Client: A phenylalanine sits amid the hydrophobic helical surface of this site, on an HTH gntR-type domain-containing protein.

The target sequence is: MLKIDAGSAVPVYEQLKRQIKLGIVSGEYPQNHRMPSIRQLAAQLTINPNTIAKVYRQLESEGFLHSRTGSGFFVQFEKEHLGITRKKLLAEITDEFVNMVIELGFSPEELMNTMLTKLERKQANDQTE

The starting minibinder, 86 residues long, is: SKVEEFEAEFERLYGDYQKEYAKATLDEQLIVMKKFVRSMKPYFKKAEKAMKKMSPKERKEMKKLMKKAVLDLIDAFVQFLIDQGV

How do they meet?

Consultant: That phenylalanine is target F97, touched by V37 from the binder's second helix and by I74 and F77 from its third. Nearby, binder D75 pairs with target K118, R121 and K122. Every structure and outcome here comes from computation, with nothing measured at the bench. Each candidate is compared with the baseline, the best design so far.

Client: What does L26R+D75W do to the binder?

Consultant: It makes a far poorer predicted binder. W75 rests against target K118 and K122 but loses the aspartate's salt bridges, while R26 brings positive charge close to target R86. Either change could be costly.

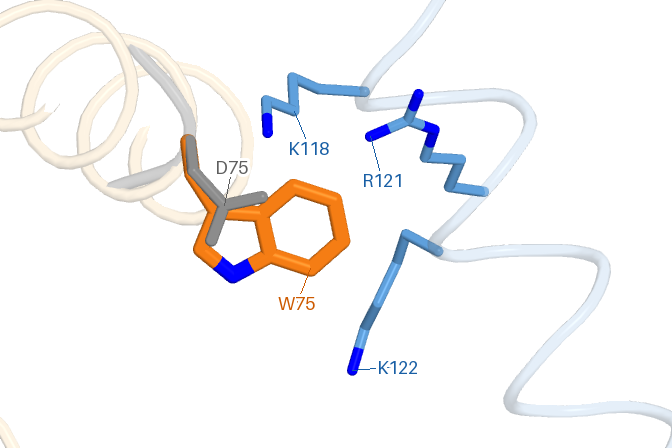
D75W beside target K118, R121 and K122, with the old binder overlaid on the new pose, the old side chain gray, the new one orange and target residues blue. Only one of the repeated predictions is pictured each time, with dashes for its possible hydrogen bonds; the discussion ignores those that don't recur across predictions.

Client: And V37L alone?

Consultant: This is a better predicted binder and becomes the baseline. Leucine keeps valine's contacts with target E96, F97 and M100 and also reaches I93, while binder L73 now meets F97. The longer side chain probably fills this hydrophobic patch more completely.

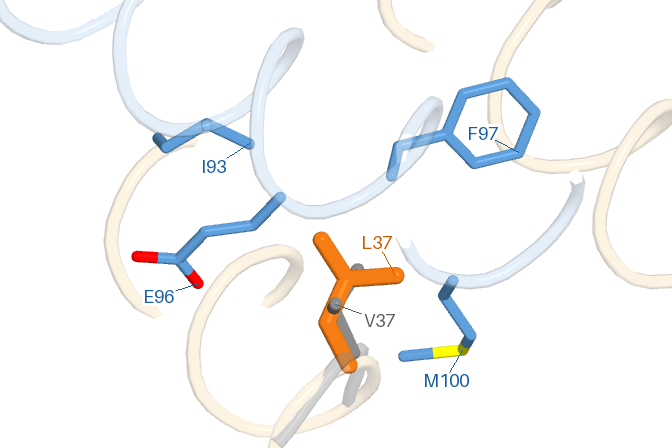
V37L among target I93, E96, F97 and M100, with the old binder overlaid on the new pose.

Client: How does F44L+I82F fare?

Consultant: It gives a poorer predicted binder. L44 still touches target M100 and L104, while F82 trades target L119 for D126, and binder D75 loses its salt bridge to target K122. The ring may fit badly there, though the smaller residue at 44 could also contribute.

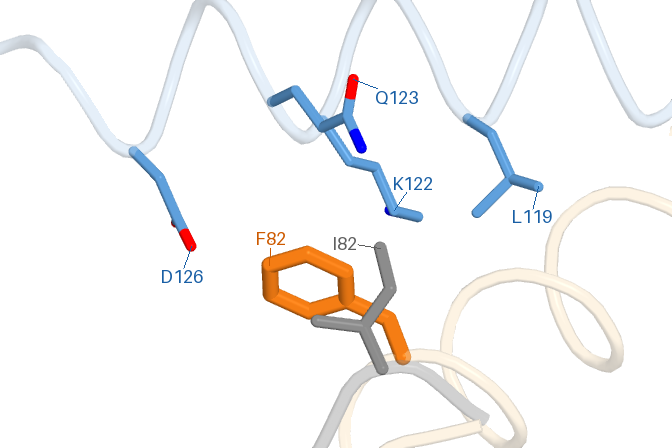
I82F near target L119, K122, Q123 and D126.

Client: What about E48R+F77L?

Consultant: The candidate is a much poorer predicted binder, with no reliable placement on the target. In the baseline, F77 lies against target T94, F97 and M115, while E48 only grazes target E103 and L104. Losing the central ring is a plausible cause, but the changes aren't separated.

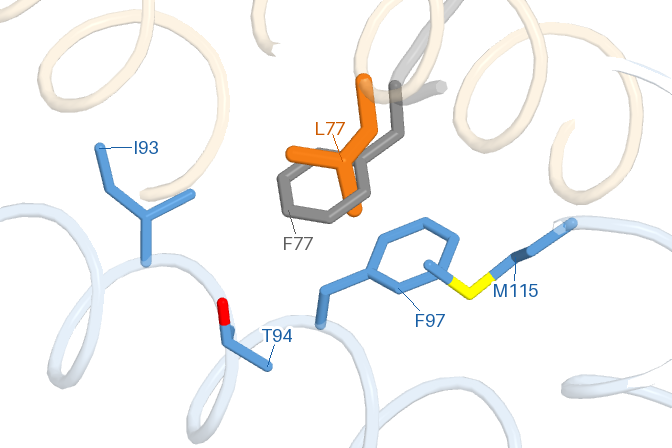
F77L with target I93, T94, F97 and M115.

Client: And F77Q+V78Q?

Consultant: Again a far poorer predicted binder, and its pose is uncertain. Beside F77, binder V78 normally contacts target M115, K118, L119 and K122. Polar amides presumably make poor partners for this largely greasy stretch.

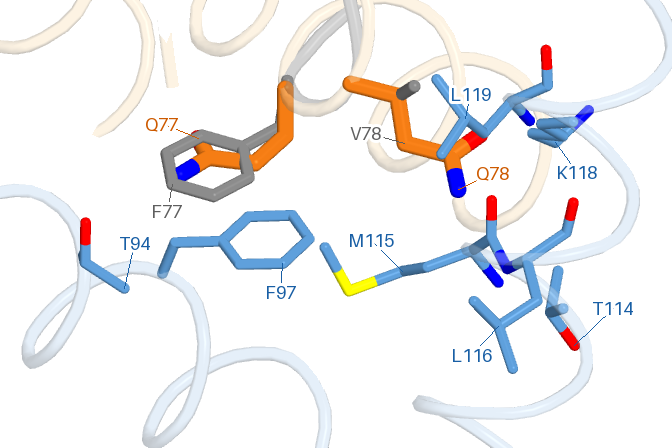
F77Q+V78Q overlaid on the earlier pose, near target T94, F97, M115, K118 and L119.

Client: What happens with E28Q+K34H, in the second helix?

Consultant: A better predicted binder results, and both changes carry forward. Q28 settles against target S26, which glutamate only brushed. H34 keeps target L22, adds I93 and replaces lysine's salt bridge to E96 with a hydrogen bond. Histidine may suit this mixed polar and hydrophobic spot, but the gain belongs to the pair.

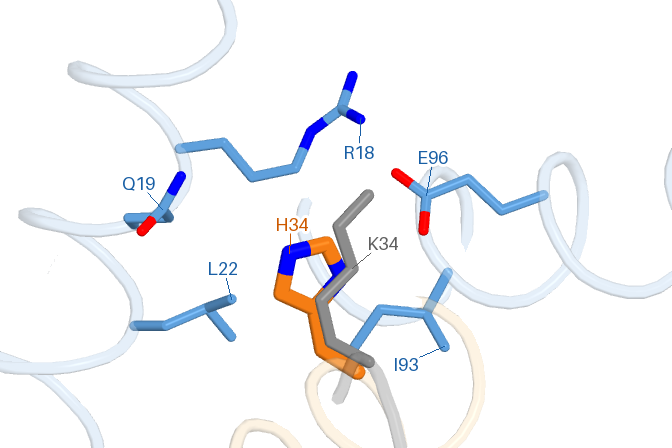
K34H among target R18, Q19, L22, I93 and E96.

Client: How about F77Y+I82T?

Consultant: Predicted binding is about the same, so the baseline stays. Y77 retains the ring's contacts and adds hydrogen bonding to target T94, while T82 largely lets go of target L119 and K122. The effects may cancel, or both may be small.

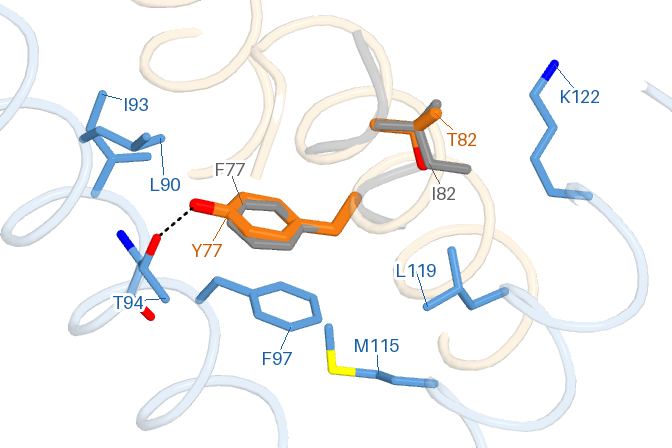
F77Y+I82T with target I93, T94, F97, L119 and K122.

Client: And H34K+F77Y?

Consultant: That pair is a poorer predicted binder. K34 forms salt bridges with target E92 and E96 but leaves target L22, and binder D27, Q28 and L30 lose contacts nearby. Y77 again hydrogen bonds to target T94. Since the previous candidate tolerates tyrosine, suspicion falls on losing histidine, without proof.

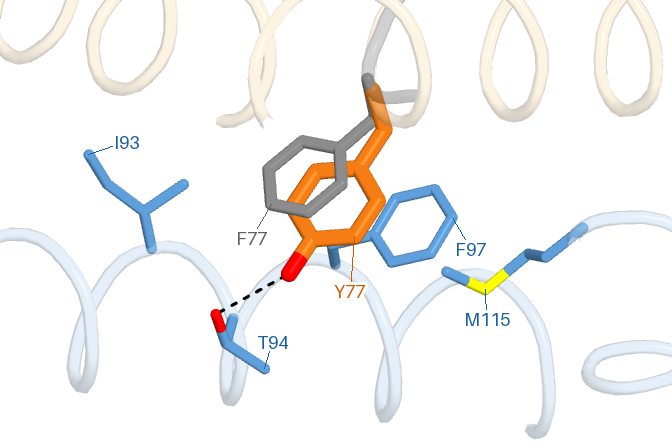
F77Y beside target I93, T94, F97 and M115.

Client: What of F77Y+V78L?

Consultant: It is a comparable predicted binder and isn't adopted. L78 touches the same target residues as valine, and Y77 bonds to target T94, while binder D75 and Q79 lose contacts with target K122. An added hydrogen bond need not help, since a buried hydroxyl gives up its bonds to water.

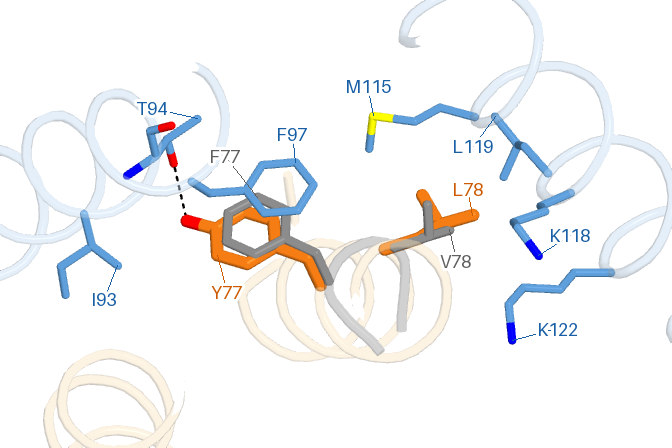
F77Y+V78L with target T94, F97, M115, K118, L119 and K122.

Client: What does D27F do?

Consultant: It yields a poorer predicted binder. D27, early in the second helix, touches target V25 and forms a salt bridge with target R86. Phenylalanine lies against target V25, L82 and R86, but that packing apparently cannot replace the charge pairing.

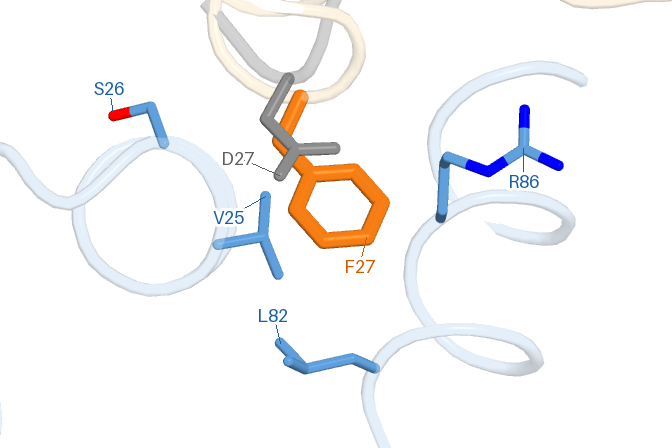
D27F near target V25, S26, L82 and R86.

Client: And K67W, in the third helix?

Consultant: The prediction is essentially unchanged, and lysine stays. K67 has no consistent partner, whereas tryptophan reaches target F106. The contacts don't explain why that brings no gain.

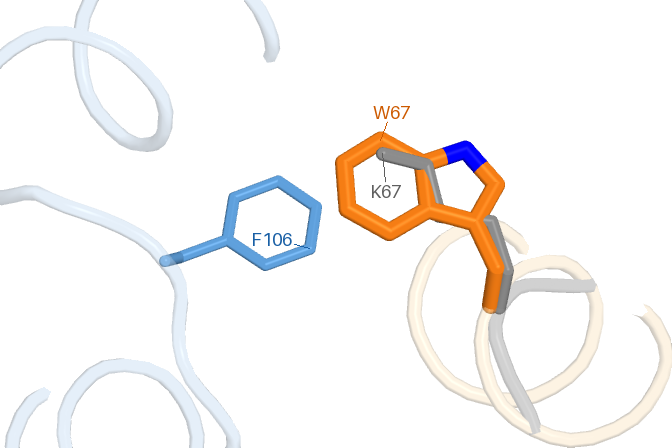
K67W beside target F106.

Client: How does R38Y+F44G compare?

Consultant: It is about level as a predicted binder, so neither change is kept. Y38 swaps arginine's hydrogen bonds to target Q19 and the K3 backbone for bonding to target Q15 and contact with D5. G44 gives up most of the packing on target M100 and L104. Binder L37 and M40 gain contacts, which may compensate.

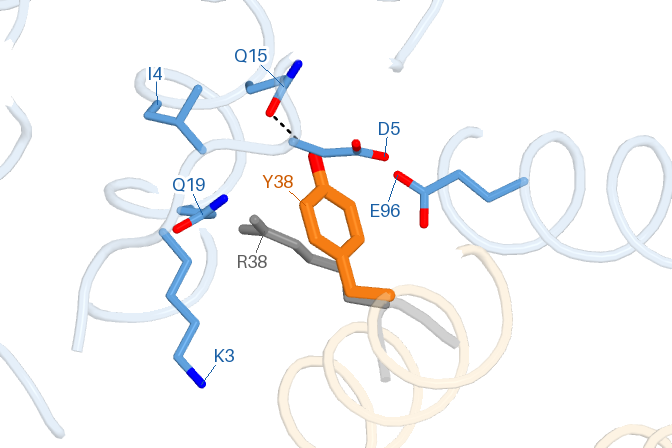
R38Y among target K3, D5, Q15 and Q19.

Client: What about L37F+F77I?

Consultant: Together they make a far poorer predicted binder. Both residues still touch target F97, but F37 trades target M100 for I93, and I77 loses target I93 and T94. Binder H34 also loses its hydrogen bond to target E96. Shape seems to matter here beyond hydrophobicity alone.

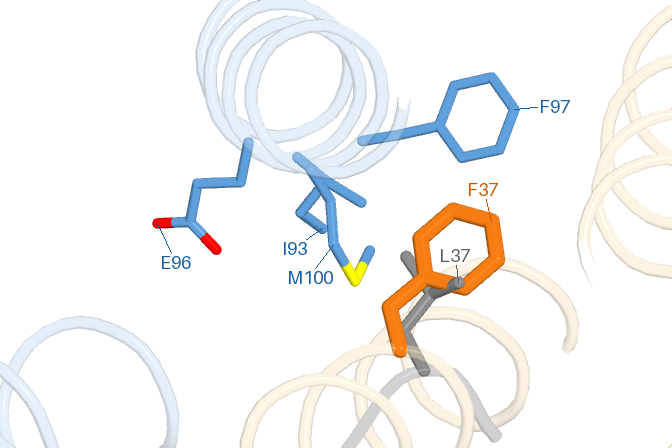
L37F with target I93, E96, F97 and M100.

Client: And L71P?

Consultant: Predicted binding hardly moves, and the baseline stands. L71 only skims target F106, T114 and K118, and proline skims K118, so there is probably little contact to lose. Proline usually strains a helix, though no clear penalty shows here.

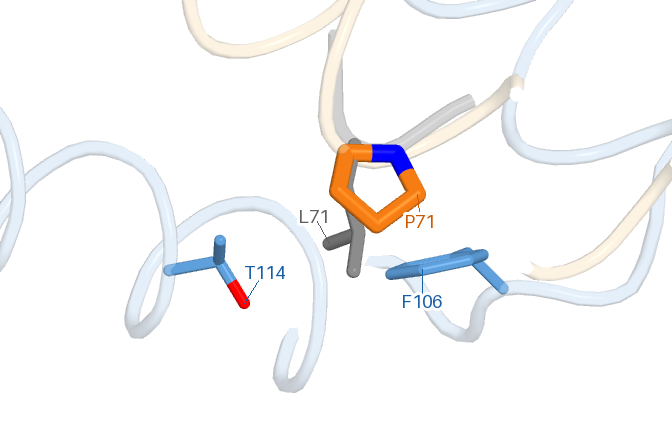
L71P near target F106 and T114.

Client: What comes of K41G+Q84L?

Consultant: A better predicted binder, which becomes the baseline. L84 keeps contact with target L90 but drops glutamine's hydrogen bond to target R86. Binder position 41 is marginal to the interface before and after. Elsewhere, binder H34 gains target R18, binder M40 gains target M100, and binder K45 bonds to the backbone of target G7. The second helix may sit more snugly, but neither change can take sole credit.

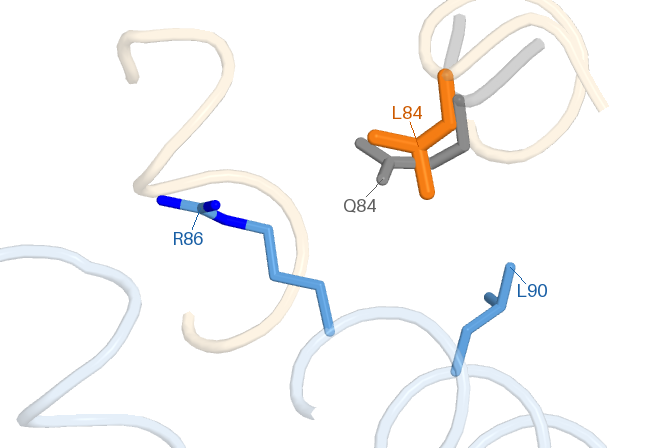
Q84L beside target R86 and L90.

Client: How about V70T+F80L?

Consultant: It is neither a better nor a poorer predicted binder, and is set aside. Threonine, similar in shape to valine, keeps target V101, L104 and F106. L80 loses target L90, but binder L30 picks it up, perhaps offsetting the loss.

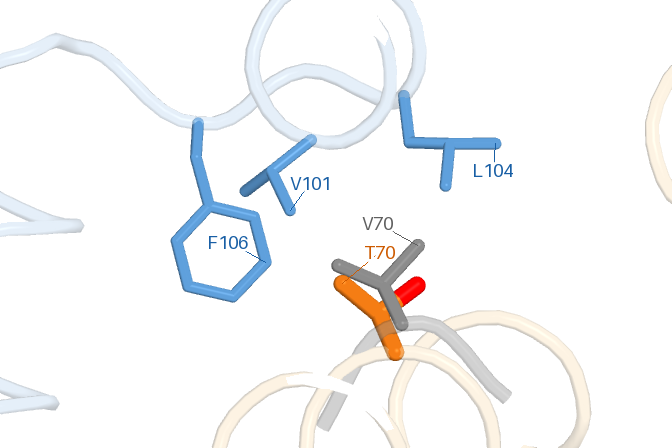
V70T among target V101, L104 and F106.

Client: And Q28E+L37V?

Consultant: Restoring those starting residues gives a much poorer predicted binder. Position 28 only brushes target S26 either way, whereas V37 loses target F97 and M100 and contacts E96 instead. Given the gain from V37L alone, the shorter side chain is the likelier cause.

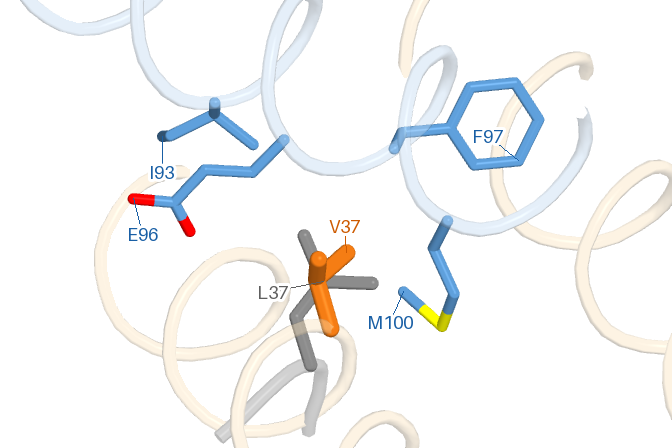
L37V with target I93, E96, F97 and M100.

Client: What does L30E+L71K give?

Consultant: A far poorer predicted binder, without a trustworthy bound arrangement. In the baseline, L30 nestles against target L22, R86 and I93, and L71 touches target F106. Putting charges against these mostly nonpolar surfaces is probably costly.

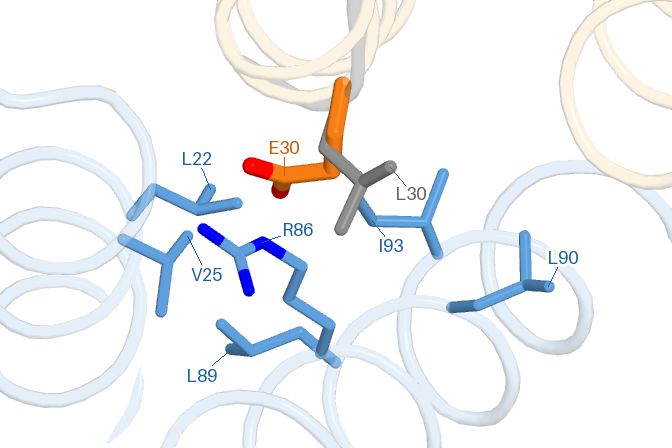
L30E overlaid on the earlier pose, near target L22, R86, L89, L90 and I93.

Client: And L30V+F44Y?

Consultant: This too is a much poorer predicted binder. V30 keeps target L22 but no longer reaches R86 or I93. Y44 keeps target L104 and bonds to the backbone of E103, but loses M100. Since an earlier candidate tolerates glycine at 44, position 30 looks more suspect, although the tyrosine could carry its own cost.

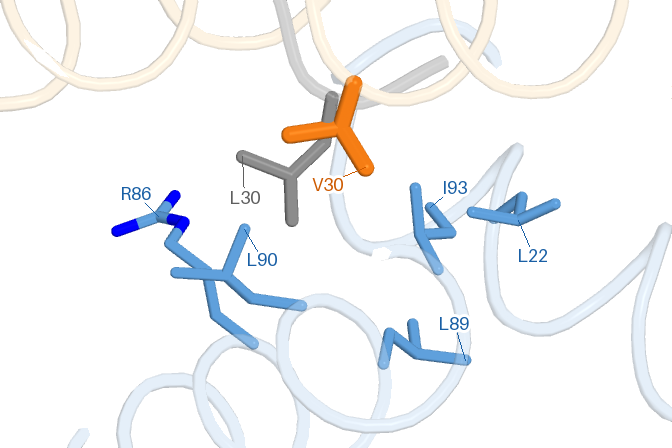
L30V among target L22, R86, L89, L90 and I93.

Client: Which design is best overall?

Consultant: The one carrying E28Q+K34H+V37L+K41G+Q84L. It is a far better predicted binder than the start, with a confidently modelled interface.

Its sequence is: SKVEEFEAEFERLYGDYQKEYAKATLDQQLIVMHKFLRSMGPYFKKAEKAMKKMSPKERKEMKKLMKKAVLDLIDAFVQFLIDLGV

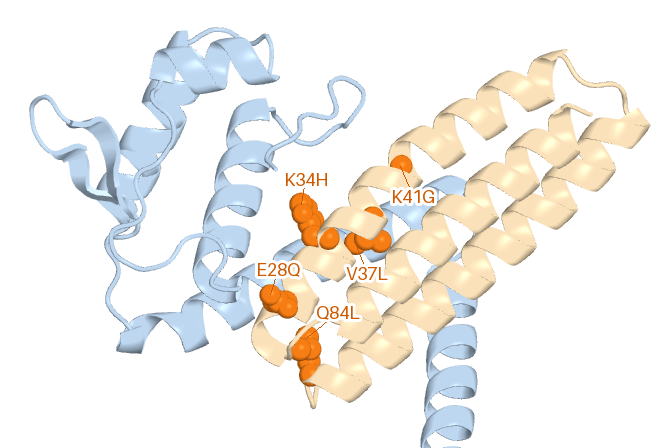
The whole final complex, with the target pale blue, the binder pale orange and side chains that differ from the start as orange spheres.

Client: So what does this target want from a binder?

Consultant: The predictions favor well-fitted hydrophobic side chains around target I93, F97 and M100. Leucine at binder position 37 has the clearest support. Paired changes also point to leucine at 30, histidine at 34 and an aromatic ring at 77. Binder I74, never varied, and V78 extend that surface toward target M115. At the rim, the predictions favor aspartate at 27, and probably at 75, facing target R86, K118 and K122. Binder Q28, G41 and L84 belong to favorable pairs, with their separate contributions unknown.

The patterns to avoid are charged or strongly polar residues in the hydrophobic center, shorter side chains at 30, 37 or 77, and aromatic bulk in place of the rim's salt bridges.